A proline in a helix of the endoribonuclease Nob1, from a Candidatus Bathyarchaeota archaeon, marks the site this nanobody faces. Its nonpolar ring has leucines and an isoleucine for neighbours, with glutamates and a few basic residues around them. All structures and outcomes here are computed predictions, and none has been tested at the bench.

Target sequence: MGEGRVLVIDTSALIAGYEPIRERGEHYTVPEVLEELRDSMARLRLQTALETGKLKISKPDERFREEAMRVAEETGDLTALSPADLSLLALALQLREAKGEVTLLTEDYSVQNVAHRLGIEYVSLATMGISRGILWVTYCPGCRRTYEEPVPGGVCPICGTRLRRKPLKKSRVEK

Starting nanobody: EVQLVESGGGVVQPGGSLRLSCVASRITYNLKVMAWYRQTPGNQRDWLATIVDPDWSLYADSVKGRFTVSRDNAKNTVYLQMNSLRPEDTALYYCRDLYNDYWGQGTLVTVSS

Predicted structure:
């Protein structure tokens, strides 16, 4: 049944306007996301979800974190992953073992690369159909180019710098 | 190795107040994401509150408005102020470093009618 869906939520999803209270399924995140989150609206979304019980904070077992690190080293992504990223991947592994199907909601290419190698399903906000008026772009910090579409491989085709995702500044937009 | 030590538990009448403390054993230990839980016999530990920084604290519905979590970084201490206590608040109370996954030993709170 669709009610058994398990979602692991990263910082970028909260910043982009994802509201777990409006979505089906069990929602999880890691303490590192709380530690790094500074955006006031994202904090409010997280707080509302936690206080109502829609979202849970879970610290993954170290063996899953070690597995995520090993795979990230194999893909070449390890240095691009934050402590929160590693914990989110580890939590996804742990929840898949305990509960079956797990989806990791993330905009970060390095997280997506590692999740792909681990066989963990991942989705972006665009794939989730979220229409909060926040437009995410792919950004090269090396040459400052921006890309409206995902770039295969996660590196800038011009300068080779690892790409990042960032929100565009926008007034509220209805879709 | 870091040790979290809870204190401040005891016996209190319904409607009373208690303040729990959680102290980290090392002054240099960084209290990033700290939480309070409680446990009654035969049950799992229930989440009560989390504090990330002085301006961001979160509460379970069961204690919101009655309990306040706070921190004093200079003393490496997290507090749980418990007001309007009820007999159902009787439990063993734990602090937990969510970031590094350490638990304290627990301190007992008894609210006797």
């Amino acid at each position: 049944m669709g009610e058994g869906r398990v979602l692991v939520i990263d910082t970028s999803a909260l910043i982009a306007g994802y509201e777990p209270i409006r979505e089906r399924g069990e929602h999880y995140t890691v303490p590192e996301v709380l530690e790094e989150l500074r955006d006031s609206m994202a904090r409010l979304r997280l707080q509302t979800a936690l206080e109502t019980g829609k979202l849970k904070i879970s610290k993954p077992d170290e063996r899953f974190r070690e597995e995520a690190m090993r795979v990230a080293e194999e893909t070449g992504d390890l240095t691009a992953l934050s402590p929160a990223d590693l914990s989110l991947l580890a939590l996804a592994l742990q929840l898949r073992e305990a509960k079956g199907e797990v989806t990791l909601l993330t905009e970060d290419y390095s997280v997506q690369n590692v999740a792909h190698r681990l066989g963990i399903e991942y989705v972006s906000l665009a794939t989730m159909g979220i229409s909060r008026g926040i437009l995410w772009v792919t950004y090269c910090p090396g040459c400052r180019r921006t890309y409206e579409e995902p770039v295969p491989g996660g590196v800038c085709p011009i300068c080779g710098t690892r790409l990042r995702r960032k929100p565009l500044k926008k007034s509220r937009v209805e879709k | 190795e870091v040790q979290l030590v809870e204190s401040g538990g005891g016996v209190v009448q319904p409607g009373g107040s208690l303040r729990l403390s959680c102290v980290a054993s090392r002054i240099t230990y960084n209290l990033k994401v700290m939480a309070w839980y409680r446990q009654t016999p035969g049950n799992q530990r229930d989440w009560l509150a989390t504090i990330v920084d002085p301006d961001w604290s979160l509460y379970a519905d069961s204690v919101k408005g009655r309990f306040t979590v706070s921190r004093d970084n200079a003393k490496n201490t997290v507090y749980l102020q418990m007001n309007s206590l009820r007999p159902e608040d009787t439990a063993l109370y734990y602090c937990r470093d969510l970031y590094n996954d350490y638990w304290g030993q627990g301190t007992l709170v008894t609210v006797s009618s």

Numbering runs sequentially along each chain rather than following an antibody scheme. At the start, the binder's CDR1 and CDR3 cover target Pro31 and Glu35, while CDR2 reaches from target Leu34 to the helix bearing Arg43, Leu46, Gln47 and Glu51. Each mutant is compared with the baseline, the best design so far.

## Mutant 1: positions 32 and 99

With p.Lys32Ser in CDR1 and p.Tyr99Arg in CDR3, the design ranks worse. Binder Lys32 rests against target Glu35, and serine keeps that contact while adding a hydrogen bond. Arg99 forms salt bridges with target Glu32 and Glu35, where the tyrosine packed, but loses a backbone hydrogen bond to target Lys59. Exposed charge pairs may gain too little to repay the water they displace. The baseline stays.

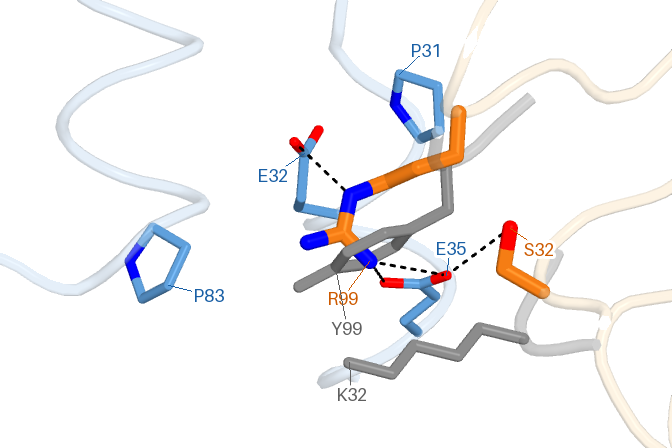
Mutations p.Tyr99Arg and p.Lys32Ser, with old side chains gray, new ones orange, and target Pro31, Glu32, Glu35 and Pro83 blue. Here and below, any dashes link polar atoms that lie close in one sampled model; some don't hold up in repeat predictions, and the text doesn't count them.

## Mutant 2: positions 29 and 99

Pairing p.Tyr29Phe with p.Tyr99Arg also ranks worse and is dropped. Neither ring at CDR1 position 29 has a lasting contact with the target, and Arg99 makes the same exchange as before. As the shared mutation, the arginine is the likelier cause.

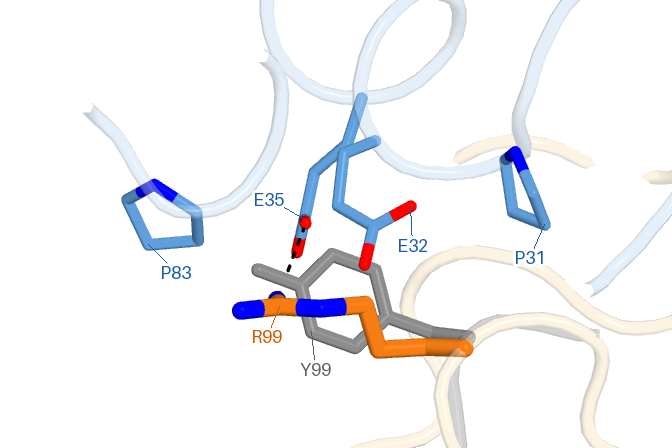
Mutation p.Tyr99Arg beside target Pro31, Glu32 and Glu35.

## Mutant 3: positions 52 and 99

Combining p.Val52Tyr in CDR2 with p.Tyr99Lys ranks far worse. In the baseline, Val52 sits against target Leu34 and Tyr99 against Glu32 and Glu35, but the mutant cannot be placed reliably. Crowding at 52 or loss of the ring at 99 could be responsible, and neither mutation is kept.

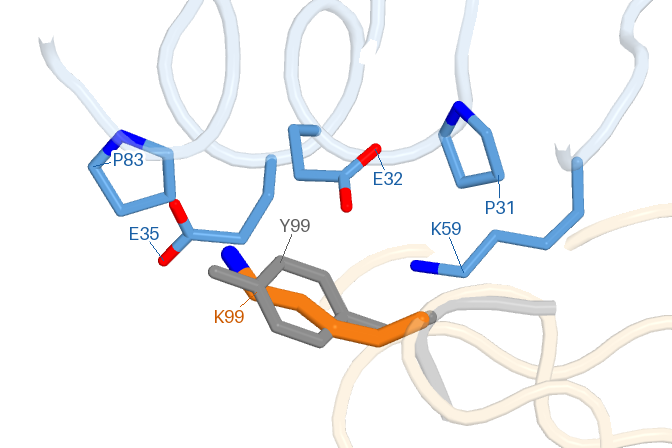
Mutation p.Tyr99Lys laid onto the baseline pose, near target Glu32, Glu35 and Lys59.

## Mutant 4: positions 33 and 59

The pair p.Val33Met in CDR1 and p.Tyr59Thr in CDR2 ranks better and becomes the baseline. Met33 keeps valine's contacts with target Pro31 and Glu35 and also reaches Leu34, plausibly filling the nonpolar patch more fully. The backbone hydrogen bond at binder position 59 moves from target Glu51 to Gln47.

The surroundings shift too. Binder Trp47 now meets target Gln47 and Glu51, and binder Trp56 gains target Leu37 while losing its hydrogen bond to Gln47. Binder Lys32 and Leu58 leave target Glu35 and Leu50, respectively. Neither mutation can be credited alone.

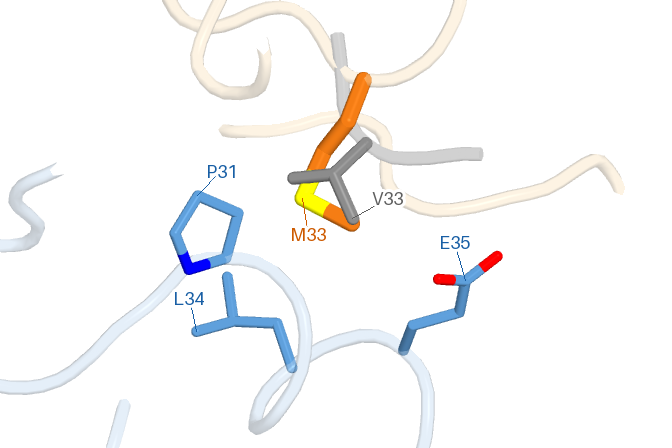
Mutation p.Val33Met with target Pro31, Leu34 and Glu35.

## Mutant 5: positions 28 and 98

Adding p.Thr28Asp in CDR1 and p.Leu98Tyr in CDR3 ranks better, so both are carried forward. Position 28 makes no consistent contact before or after. Leu98 by now lies on target Pro31 and Ile57, and tyrosine keeps the same partners. Aromatic rings often stack well on proline, which may help here, but the contacts alone do not explain the gain.

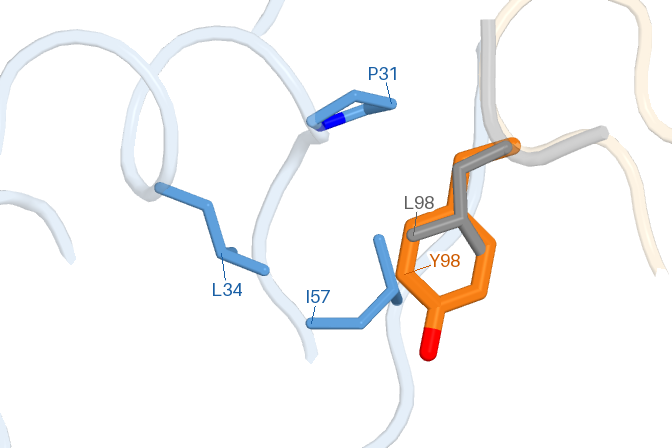
Mutation p.Leu98Tyr beside target Pro31, Leu34 and Ile57.

## Mutant 6: positions 56 and 59

Here p.Trp56Asn joins the reversion p.Thr59Tyr, and the design ranks far worse. The baseline's Trp56 spans target Leu34, Leu37, Arg43 and Leu46, and its Thr59 has a backbone hydrogen bond to Gln47. The mutant has no dependable pose and is discarded. Since the starting design accommodates Tyr59, the stronger suspect is the small, polar asparagine replacing a broad indole.

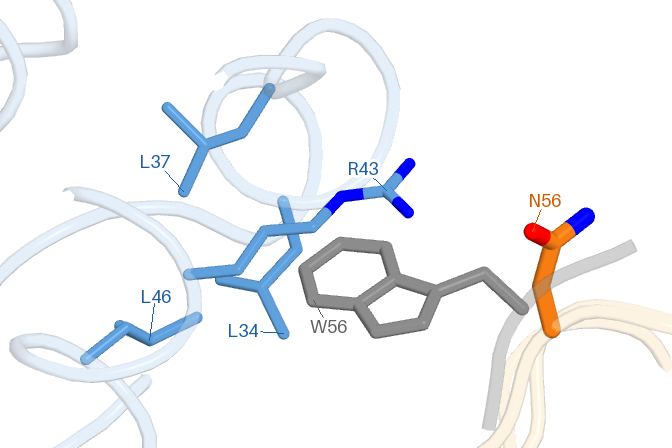
Mutation p.Trp56Asn laid onto the baseline pose, among target Leu34, Leu37, Arg43 and Leu46.

## Mutant 7: positions 53 and 99

Introducing p.Asp53Tyr in CDR2 with p.Tyr99Asp ranks far worse, leaving the baseline in place. Binder Asp53 has no regular partner, whereas Tyr99 now packs against target Pro31 and Glu32 and hydrogen-bonds to Glu35. No convincing complex emerges for the mutant. An aspartate facing those glutamates would probably be repelled, though added bulk at 53 may also matter.

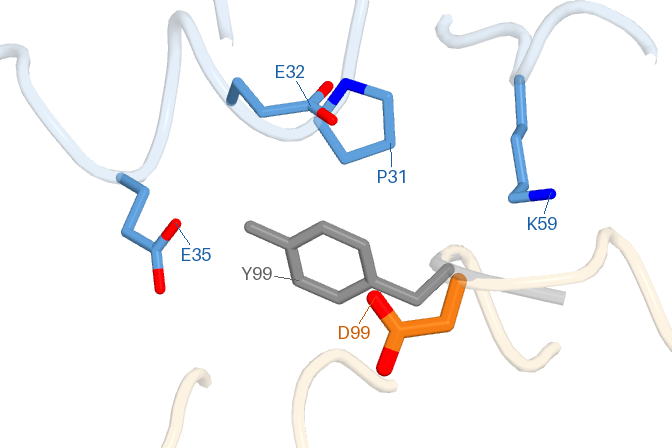
Mutation p.Tyr99Asp superposed on the baseline pose, near target Pro31, Glu32 and Glu35.

## Mutant 8: positions 58 and 99

The mutant carrying p.Leu58Ser in CDR2 and p.Tyr99His ranks far worse and is set aside. Its placement is uncertain, so only the old contacts offer clues. Serine removes most of the side chain that meets target Leu46, and histidine offers a smaller, more polar ring to target Pro31 and Glu32. Both could cost packing.

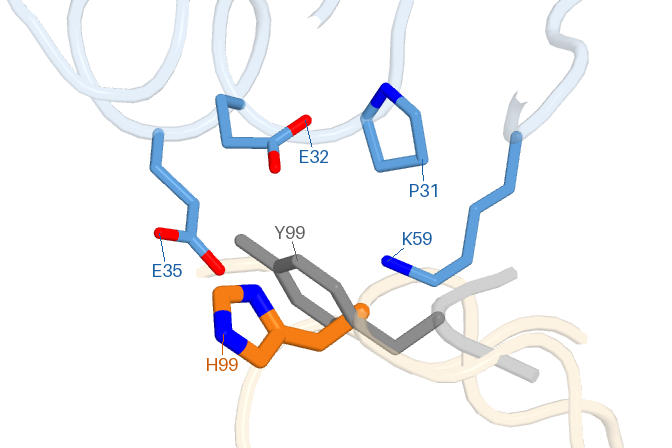
Mutation p.Tyr99His with target Pro31, Glu32, Glu35 and Lys59.

## Mutant 9: positions 98 and 99

Together, p.Tyr98Leu and p.Tyr99Arg rank far worse, and the baseline keeps both tyrosines. Leu98 still covers target Pro31 and Ile57, but Arg99 only grazes target Pro31, Glu35 and Lys59, without tyrosine's packing or hydrogen bond. Positive charge again seems a poor substitute for the ring, although the reversion at 98 may share the blame.

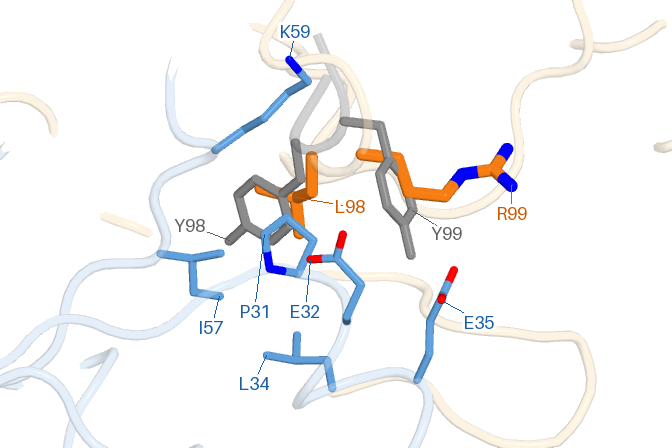
Mutations p.Tyr98Leu and p.Tyr99Arg near target Pro31, Glu32, Glu35 and Ile57.

## Mutant 10: positions 53 and 58

With p.Asp53Arg and p.Leu58Met, both in CDR2, the design ranks better and takes over as the baseline. Where aspartate had no steady partner, Arg53 hydrogen-bonds to the backbone of target Glu35, although this brings it near the like charges of target Arg38 and Arg43. Met58 retains leucine's contact with target Leu46 and adds Gln47. The reach of one or both side chains apparently outweighs any repulsion.

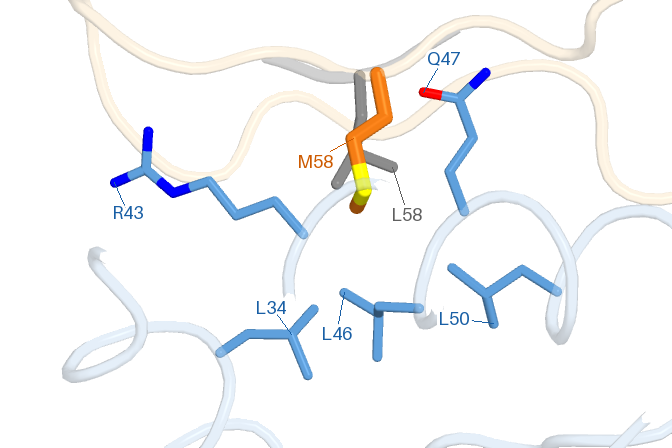
Mutation p.Leu58Met beside target Leu46, Gln47 and Leu50.

## Mutant 11: positions 53 and 99

The combination of p.Arg53Ile and p.Tyr99Phe ranks far worse and is not kept. There is no trustworthy pose to inspect. Isoleucine's side chain cannot replace arginine's hydrogen bond to target Glu35, and phenylalanine removes the hydroxyl from a ring lying against target Pro31, Glu32 and Glu35. Either loss of polarity could matter.

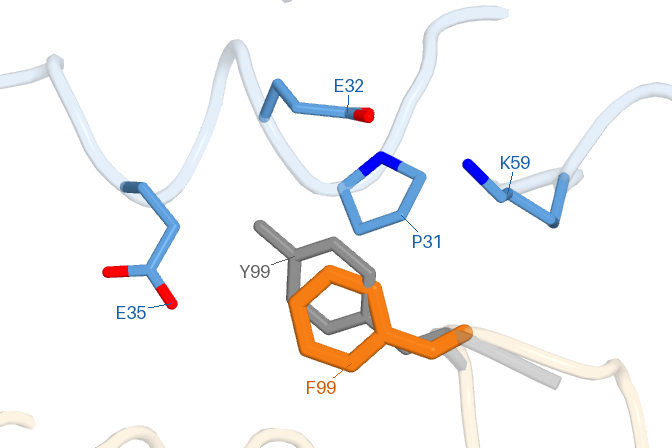
Mutation p.Tyr99Phe laid onto the baseline pose, beside target Pro31, Glu32 and Glu35.

## Mutant 12: positions 53 and 56

Making p.Arg53Lys alongside p.Trp56Val ranks far worse, so the baseline stands. Again the binder finds no well-defined position. Lysine preserves arginine's charge but may miss the backbone of target Glu35, and valine is probably too small to cover target Leu34, Leu37 and Leu46 as tryptophan does. Read with mutant 6, this suggests that position 56 needs a large surface.

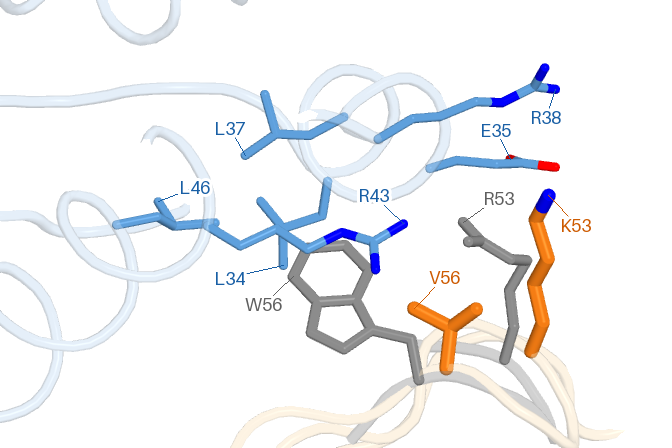
Mutations p.Trp56Val and p.Arg53Lys among target Leu34, Glu35, Leu37, Arg38, Arg43 and Leu46.

## Mutant 13: positions 59 and 99

When p.Thr59Lys accompanies p.Tyr99Phe, the design ranks far worse and is dropped. The binder's new lysine merely brushes target Glu51, and the backbone hydrogen bond to Gln47 is gone. Phe99 keeps tyrosine's packing on target Pro31, Glu32 and Glu35. The contacts point toward position 59, but both Phe99 mutants fare badly, so the hydroxyl may count too.

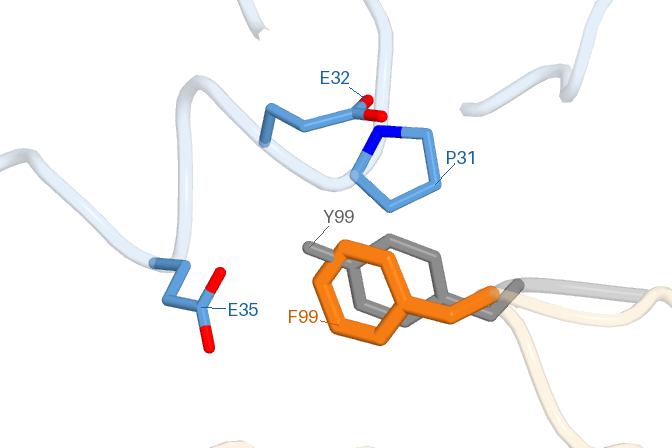
Mutation p.Tyr99Phe with target Pro31, Glu32 and Glu35.

## Mutant 14: positions 96 and 98

In CDR3, p.Arg96Trp plus p.Tyr98Ile ranks far worse, and neither is retained. The baseline's Arg96 hydrogen-bonds to the backbone of target Ile57, in a strand, whereas tryptophan only leans on that residue. Ile98 still meets target Pro31 and Ile57. The cost may lie in the lost hydrogen bond, the lost flat ring at 98, or both.

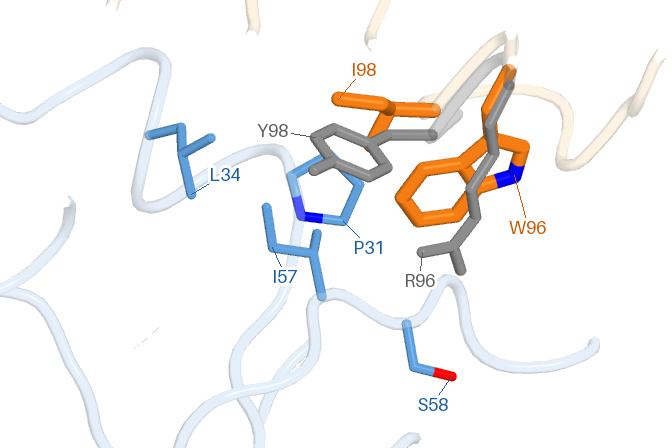
Mutations p.Tyr98Ile and p.Arg96Trp near target Pro31, Ile57 and Ser58.

## Mutant 15: positions 33 and 98

The design with p.Met33Leu and p.Tyr98Glu ranks far worse and is discarded. Leu33 keeps target Pro31 and Leu34 but no longer reaches Glu35, and binder Val52 slips off Leu34. Glu98 scarcely meets target Pro31 and Ile57, as might be expected of a carboxylate replacing a ring on a nonpolar surface.

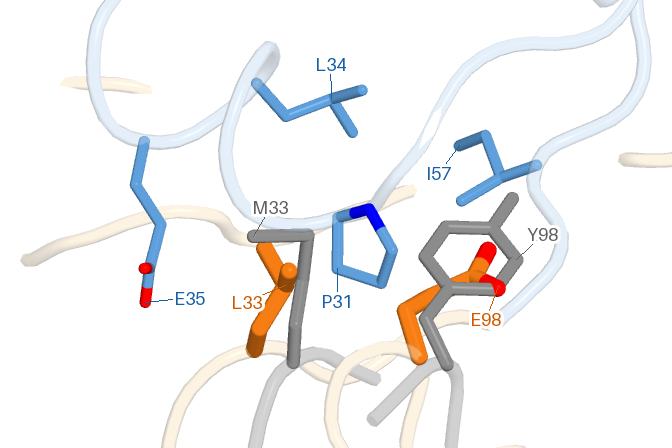
Mutations p.Met33Leu and p.Tyr98Glu with target Pro31, Leu34, Glu35 and Ile57.

## Mutant 16: positions 33 and 59

Putting p.Met33Tyr with p.Thr59Tyr ranks far worse, and the baseline holds. Tyr33 gains a hydrogen bond to target Glu35 but gives up Pro31, while Tyr59 preserves the backbone bond to target Gln47. Binder Asp61 gains packing on target Glu51, yet hydrogen bonds disappear between binder Arg53 and target Glu35, binder Asp61 and target Gln47, and, through the backbone, binder Ser62 and target Glu51. The bulkier rings may nudge the whole interface out of register.

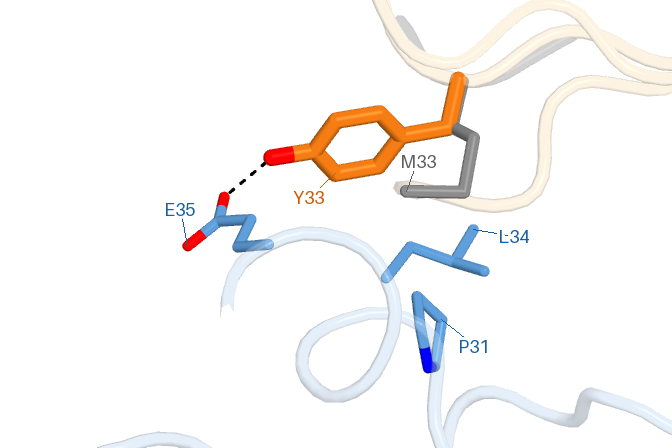
Mutation p.Met33Tyr beside target Pro31, Leu34 and Glu35.

## What the predictions favor

The best design overall is mutant 10, which ranks far better than the start and has a confidently predicted interface. It carries p.Thr28Asp, p.Val33Met, p.Asp53Arg, p.Leu58Met, p.Tyr59Thr and p.Leu98Tyr.

Final nanobody: EVQLVESGGGVVQPGGSLRLSCVASRIDYNLKMMAWYRQTPGNQRDWLATIVRPDWSMTADSVKGRFTVSRDNAKNTVYLQMNSLRPEDTALYYCRDYYNDYWGQGTLVTVSS

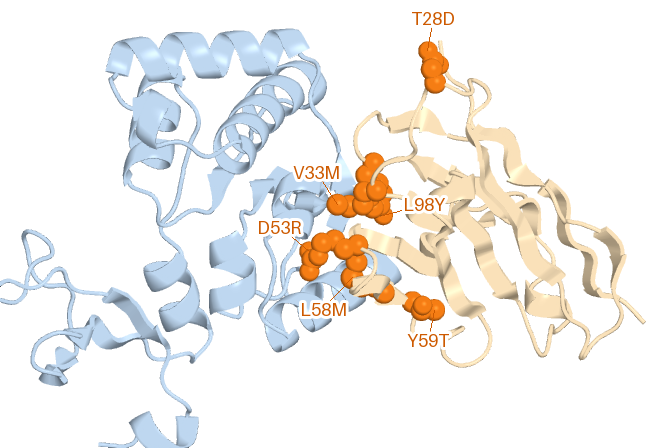
The final complex, with the target pale blue, the binder pale orange and side chains that differ from the start as orange spheres.

Because mutations come in pairs, preferences at single positions are inferences. The predictions favor broad coverage of the target's nonpolar surface: tyrosines at binder positions 98 and 99 around target Pro31, a flexible methionine at 33 spanning target Pro31, Leu34 and Glu35, and a tryptophan at 56 across the leucine patch. The binder's compact Val52, long Met58 and framework Trp47 extend that packing.

Around it, they favor hydrogen bonds, many involving backbone. Binder Arg53 and Arg96 reach the main chain of target Glu35 and Ile57, while binder Thr59, Asp61 and Ser62 engage the helix at target Gln47 and Glu51.

They disfavor designs that shrink binder positions 56 or 58, put a bulky ring at 33 or 52, or place an acid at 98 or 99. Although the target's glutamates seem to invite a positive charge at binder position 99, every mutant that replaces this tyrosine ranks worse, even when the salt bridges form.